# Side-chain replacements in a minibinder against GlpP

The target is the glycerol-3-phosphate responsive antiterminator GlpP from Eubacteriales, possibly a single domain of it: MINFRRVLEENPVVAAVKNNDQLDKALETDVNVIFVLFGNILDIVSISKKISAHNKIGILHIDLVDGLTNREIALQYLKEKTSFNGIISTKPQTIRSAKKLGLIAIQRVFILDSLSFQGIQNHLVDECDAVEMLPGLLFKIIDQLSKTINKPLIVGGLISDKEDVMSALKSGATCISTTKEAIWYM

The starting design is a minibinder of 63 residues: MSRFINGYVPRRTMRFYFRLARDLYGNDNLSAEEMIAFFQEIVPGYEPNDDFYEALEEFRRSR

A model of the two together, with the target as the first chain:
Amino acid sequence: MINFRRVLEENPVVAAVKNNDQLDKALETDVNVIFVLFGNILDIVSISKKISAHNKIGILHIDLVDGLTNREIALQYLKEKTSFNGIISTKPQTIRSAKKLGLIAIQRVFILDSLSFQGIQNHLVDECDAVEMLPGLLFKIIDQLSKTINKPLIVGGLISDKEDVMSALKSGATCISTTKEAIWYM
Amino acid sequence: MSRFINGYVPRRTMRFYFRLARDLYGNDNLSAEEMIAFFQEIVPGYEPNDDFYEALEEFRRSR
Repeated sequence: MINFRRVLEENPVVAAVKNNDQLDKALETDVNVIFVLFGNILDIVSISKKISAHNKIGILHIDLVDGLTNREIALQYLKEKTSFNGIISTKPQTIRSAKKLGLIAIQRVFILDSLSFQGIQNHLVDECDAVEMLPGLLFKIIDQLSKTINKPLIVGGLISDKEDVMSALKSGATCISTTKEAIWYM
Repeated sequence: MSRFINGYVPRRTMRFYFRLARDLYGNDNLSAEEMIAFFQEIVPGYEPNDDFYEALEEFRRSR
């Protein structure tokens, strides 16, 4: 079983990819963890095998996959037919189902206003392996969440340069997720 | 809750922090004291150990 907390502690940058060109570029870097933020039922198997062939950890944002449902059978399909190590989802039930099947489960949350922030603790699933917070530039909120949750905190969205990376880490993020290739090569 | 167990920073993460500090400050000759201060901004209360000094020396040689 992968110790995912340790993986994130060793990998302060995660490559988030939104298409095959970005995936191919990320696979040529030293980044060890790939967030796949695209795909459809026809191509996710091959995407997962490409990542596995590079000895990297592949995590699929299952909510974004065209042709998959939000039912447990979709997670069972991923477990049995793909080489993905885990999933990202905003949906608590999907997180619970993924954990029952032995997949890494990252719960993604969006901070849209003060009400969504106040409600986060009640919506977090105890079983998740990590929390990903968007956007990644809300440094006071990163500080508050990192002190209140007992999970690794990944932050993403709008992180564009090394100063943003430093500020997120200083605020308490375990690692950052970014589509910015320049940050993958740091 | 600490993101690192007992304040331990893995060697791979130390190398990332060294590169980040070098790039942000535009200086590849940062002192050990300056690097320790940089680590302490990210990991409050960080105390350097033998592994830190070994990793820093490796980083300096790899320039």

The site combines nonpolar target residues (P12, V13, V165, M166, L169 and M186) with charged neighbours, including E9, E10, K162 and K170. The binder approaches it with an N-terminal loop and two helices. All structures and outcomes here are computed predictions, and none comes from an assay. Each mutant is made from the running best, initially the starting design, and compared with it.

## L20P

Binder L20, in helix 1, rests against target K162, M166 and M186. With proline here, predicted binding decreases sharply.

The mutant cannot be placed on the target with confidence. Proline lacks the backbone NH that a helix uses for hydrogen bonding, so it probably distorts helix 1 while also removing leucine's packing. L20 stays.

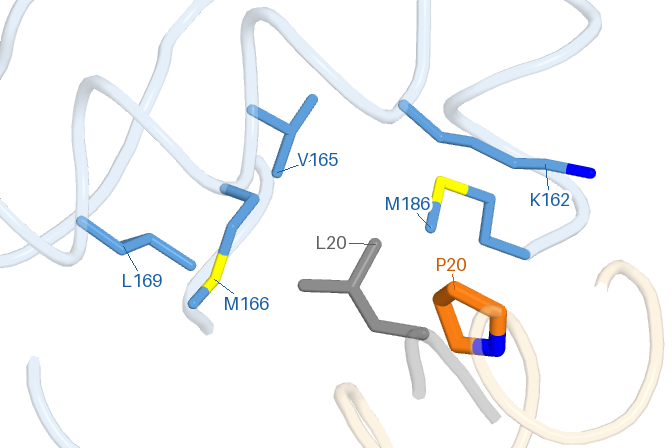
L20P laid onto the earlier design's pose, with the old side chain gray, the new one orange and target K162, V165, M166, L169 and M186 blue. Each close-up shows one of several predicted models, with close polar atoms joined by dashes; only those that persist from model to model count as bonds in the text.

## R19K

Binder R19, in helix 1, lies against target M186 and hydrogen-bonds to its backbone. Modelled binding is essentially unaffected by the replacement with lysine.

K19 makes the same contacts, which suggests that either long, positive side chain can serve in this setting. The replacement is not carried forward here.

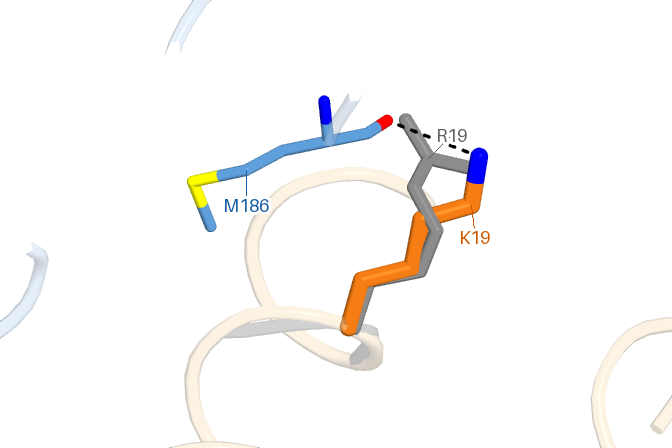
R19K beside target M186.

## F16M

Binder F16, in helix 1, sets its ring among target P12, V13, V165 and M186. Given methionine instead, the binder is predicted to bind far less readily.

No reliable bound arrangement emerges. Methionine is also hydrophobic, but it is narrow and flexible, and probably cannot fill this patch as a broad, rigid ring does. F16 is retained.

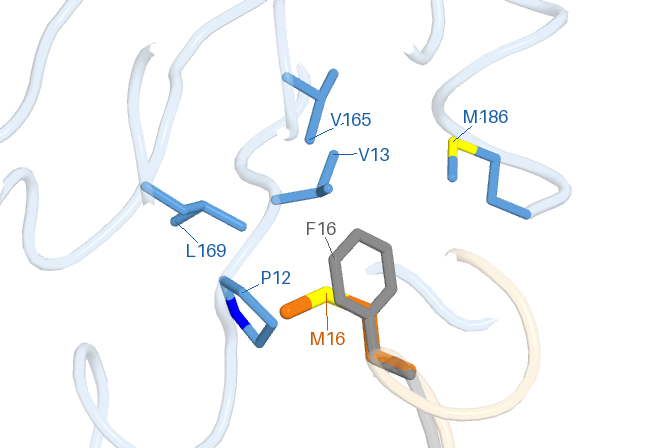
F16M laid onto the earlier design's pose, with target P12, V13, V165, L169 and M186.

## T13R

Binder T13, in helix 1, hydrogen-bonds to the backbone of target E9. Replacing it with arginine brings an increase in predicted binding.

R13 hydrogen-bonds to the backbones of target L8, E9 and T174 and leans on P12. Elsewhere, binder F4 gains contact with target R5 and P152, while binder R3 loses its backbone hydrogen bonds to target L169 and A173. The likely advantage is reach, since arginine can donate hydrogen bonds to carbonyls too distant for threonine. This mutant becomes the running best.

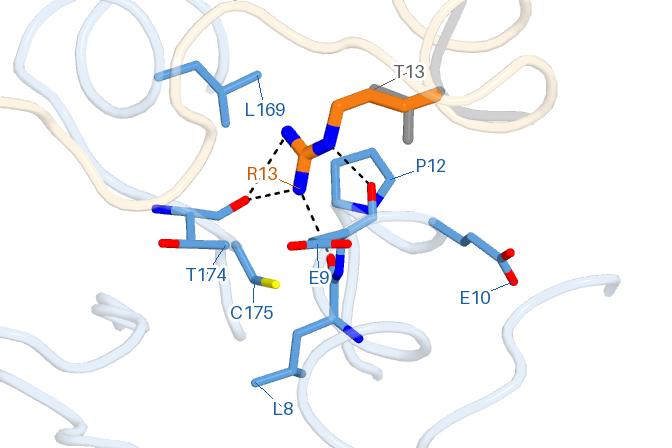
T13R with target L8, E9, E10, P12 and T174 among the residues drawn.

## L24F

Binder L24, in helix 1, touches target K162, E163 and M166. Computed binding is greatly diminished by phenylalanine at this position.

F24 still meets target E163 and M166, but both it and binder L20 lose contact with target K162. The larger ring may fit poorly and disturb its neighbour's packing. L24 stays.

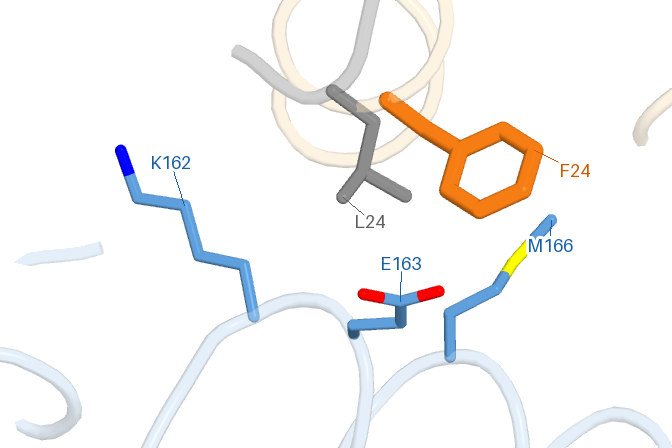
L24F beside target K162, E163 and M166.

## F4R

In the running best, binder F4 reaches from the N-terminal loop to target R5, E9, P152 and T174. With arginine in its place, the binder is expected to bind less readily.

R4 makes no lasting contact with the target. Loss of the ring's packing is a plausible cause, and positive charge near target R5 may add to the cost. The replacement is dropped.

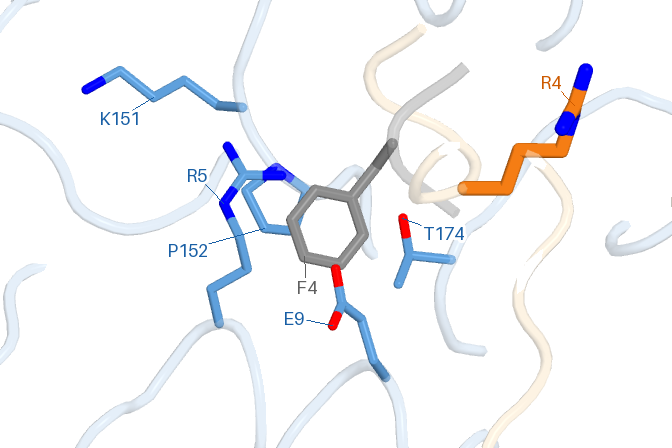
F4R with target R5, E9, K151, P152 and T174.

## F4Y

The same binder F4, touching target R5, E9, P152 and T174, now becomes tyrosine. Predicted binding shows little change.

Y4 only grazes target E9 and T174, so the exact contacts of phenylalanine seem dispensable. Taken with F4R, this suggests that an uncharged aromatic is easier to accommodate here than a positive side chain. The running best keeps F4.

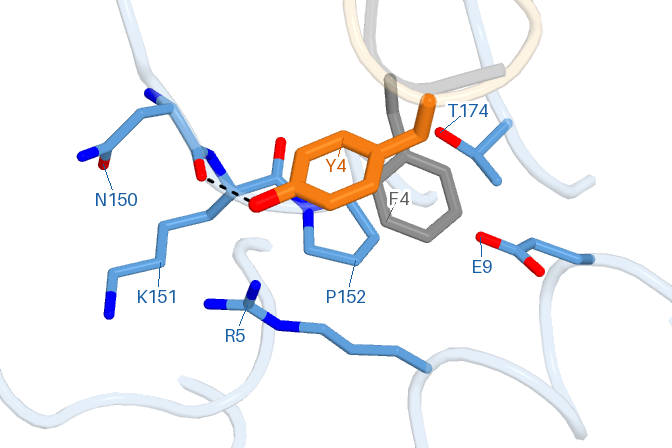
F4Y with target R5, E9, N150, K151, P152 and T174.

## Y25K

Binder Y25, in helix 1, has no persistent contact with the target. Modelled binding is enhanced by its replacement with lysine.

K25 makes no steady contact either, and binder F4 loses its packing against target R5 and P152. The contacts do not explain the gain, though an effect on the binder's own helix or charge is possible. Y25K joins T13R in the running best.

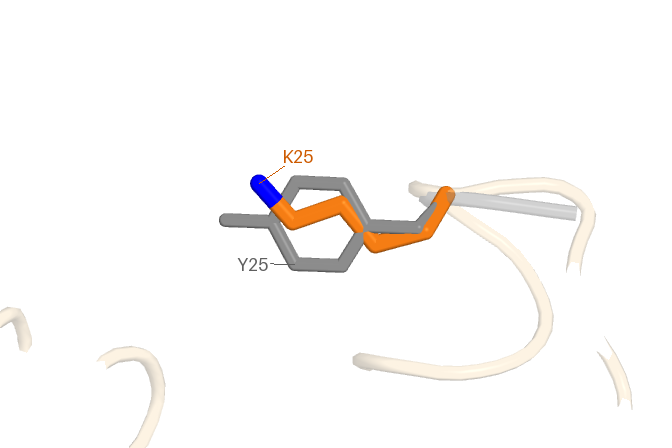
Y25K, with no target residue close enough to be drawn.

## R19K alongside T13R and Y25K

Binder R19 still touches target M186 and hydrogen-bonds to its backbone. With lysine substituted in this new background, the binder is predicted to bind more readily.

K19 keeps the packing but lacks the hydrogen bond. Binder R13 gains packing against target E9 and a backbone-to-backbone hydrogen bond with target E10, while binder R12 trades its hydrogen bond to target N11 for packing. Since the same replacement was neutral earlier, the benefit appears to depend on the surrounding sequence, perhaps through a small shift in how helix 1 sits. R19K is carried forward.

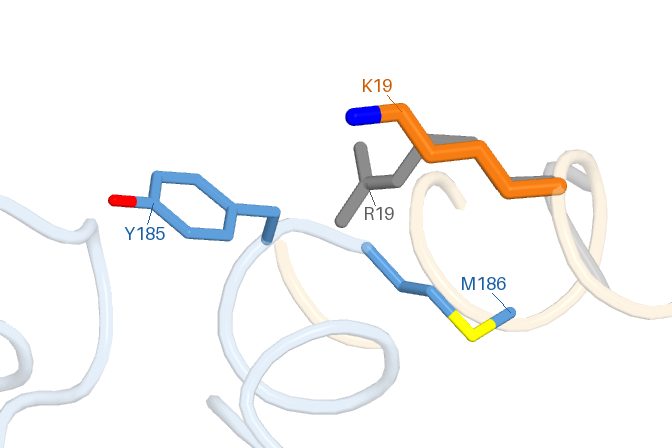
R19K beside target Y185 and M186.

## P10N

Binder P10, in the loop just before helix 1, lies against target E9 and E10. Asparagine here produces a large decrease in predicted binding.

N10 touches target E10 and hydrogen-bonds to the backbone of target E9. Binder R12 and K19 gain hydrogen bonds to target N11 and the M186 backbone, respectively, but binder R13 loses its backbone bond with target E10. Added hydrogen bonds need not mean a better design: proline's rigidity probably matters more, by holding the entrance to the helix in shape. P10 stays.

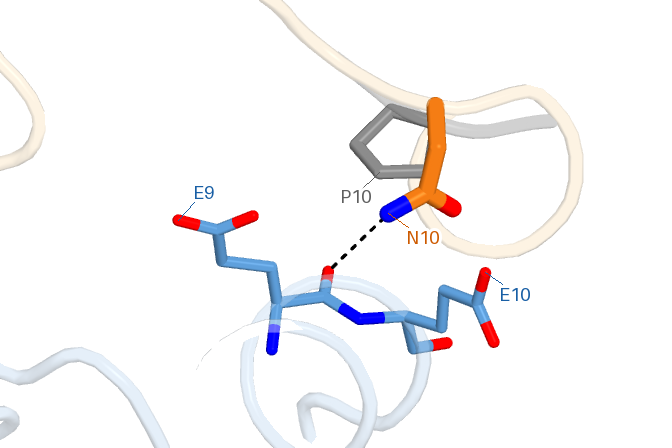
P10N beside target E9 and E10.

## F38Y

Binder F38, in helix 2, rests on target M166. Computed binding is diminished when it becomes tyrosine.

Y38 still rests on target M166, so the contacts alone do not explain the loss. The added hydroxyl may be costly to bury in nonpolar surroundings. F38 is retained.

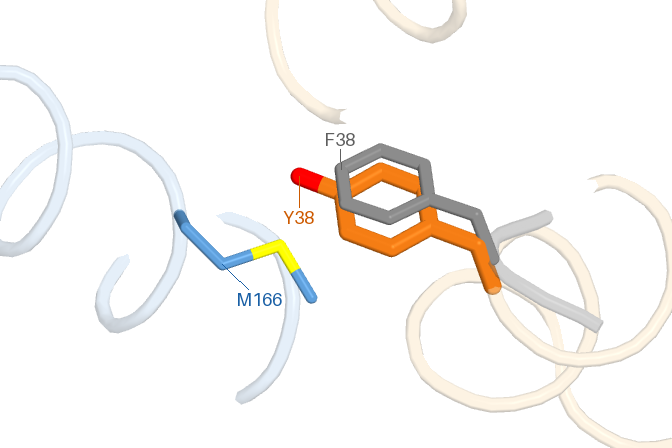
F38Y beside target M166.

## R12Q

Binder R12, early in helix 1, lies against target E10, N11 and D30. With glutamine there, the binder is expected to bind about as before.

Q12 touches target N11 and hydrogen-bonds to target N32 and the backbone of D30. Binder K19 also gains a bond to the target's M186 backbone. These polar contacts may make up for what arginine supplied. The running best keeps R12.

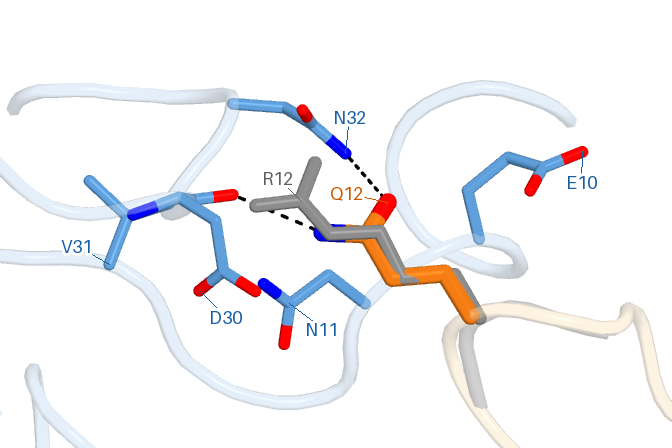
R12Q with target E10, N11, D30, V31 and N32.

## F38L

Binder F38, the helix 2 ring against target M166, next becomes leucine. The predicted change in binding is a decrease.

L38 also touches target M166, again leaving no explanation in the contacts. With both tyrosine and leucine falling short, the position seems to favor a large, fully nonpolar ring. Binder M1 gains contact with target K147, but the replacement is not kept.

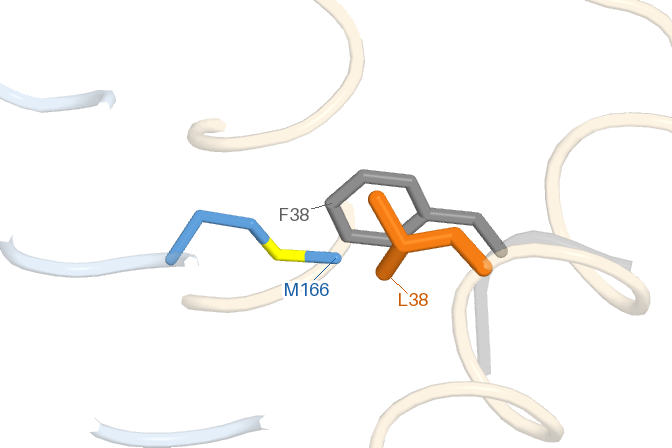
F38L beside target M166.

## Q40S

Binder Q40, in helix 2, makes no sustained contact with the target. Modelled binding is largely unaffected by serine in its place.

S40 likewise stays clear of the target, which probably accounts for the tolerance. Binder R3 loses its packing against target G172 at no apparent cost. Q40 stays.

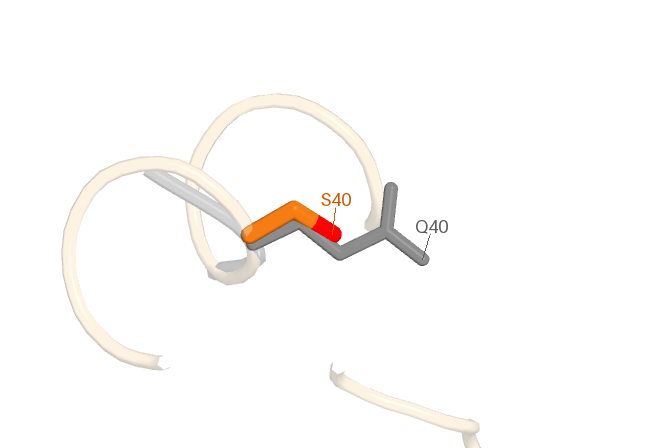
Q40S, with no target residue near enough to appear.

## R12E

Binder R12, against target E10, N11 and D30, now has its charge reversed by glutamate. The binder is predicted to bind less readily.

E12 touches only target E10, and binder R13 loses both its packing against target E9 and its backbone bond with E10. Since neutral glutamine is tolerated, repulsion from this acidic patch is a likelier cause than the loss of positive charge. R12 is retained.

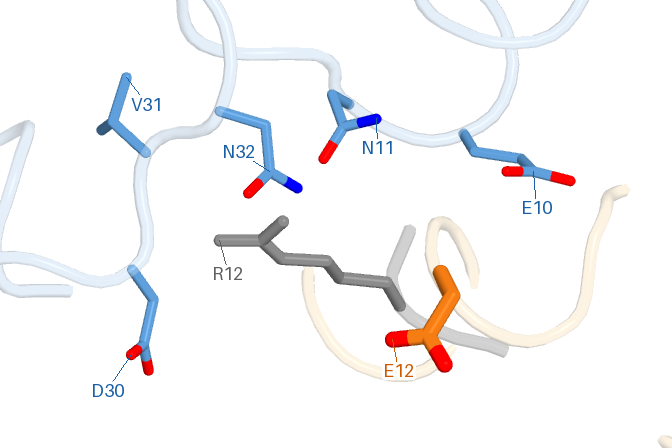
R12E with target E10, N11, D30, V31 and N32.

## N29D

Binder N29, in the loop between helices 1 and 2, has no stable contact with the target. Aspartate here brings no appreciable change in predicted binding.

D29 forms no lasting contact either, so its charge is presumably too far from the interface to matter. The replacement is not carried forward.

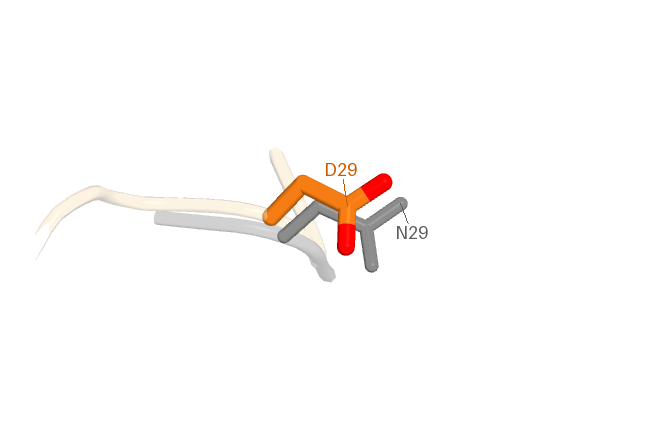
N29D, with no target residue within drawing range.

## The final design and what GlpP wants from a binder

The overall best carries T13R, R19K and Y25K. It is predicted to bind far better than the starting design, and its interface is modelled with confidence.

Final sequence: MSRFINGYVPRRRMRFYFKLARDLKGNDNLSAEEMIAFFQEIVPGYEPNDDFYEALEEFRRSR

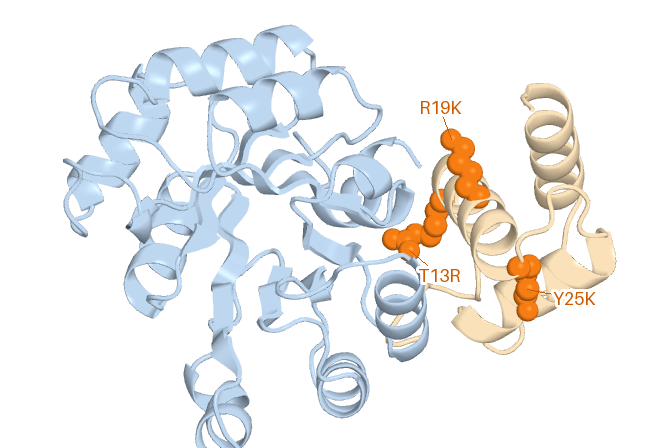
The whole final complex, with the target pale blue, the binder pale orange and the side chains changed by T13R, R19K and Y25K as orange spheres.

The predictions favor a closely fitted hydrophobic centre. On the binder, this means phenylalanine at 16 against target P12, V13, V165 and M186, leucines at 20 and 24 along target K162 and M166, and phenylalanine at 38 on target M166. Binder I42 adds packing, while binder R3, D23 and E41 form salt bridges with target D143, K162 and K170, respectively, although these binder positions are untested.

At the polar edge, the predictions favor proline at binder position 10, arginine or glutamine at 12, and arginine at 13 to reach the target's backbone. Lysine at 25 helps without steady target contact, and lysine at 19 helps once T13R and Y25K are present.

The same predictions argue against proline at binder position 20, methionine at 16, a bulky ring at 24, and tyrosine or leucine at 38. They also disfavor asparagine at 10, arginine at 4, and negative charge at 12, where the binder faces the target's acidic patch.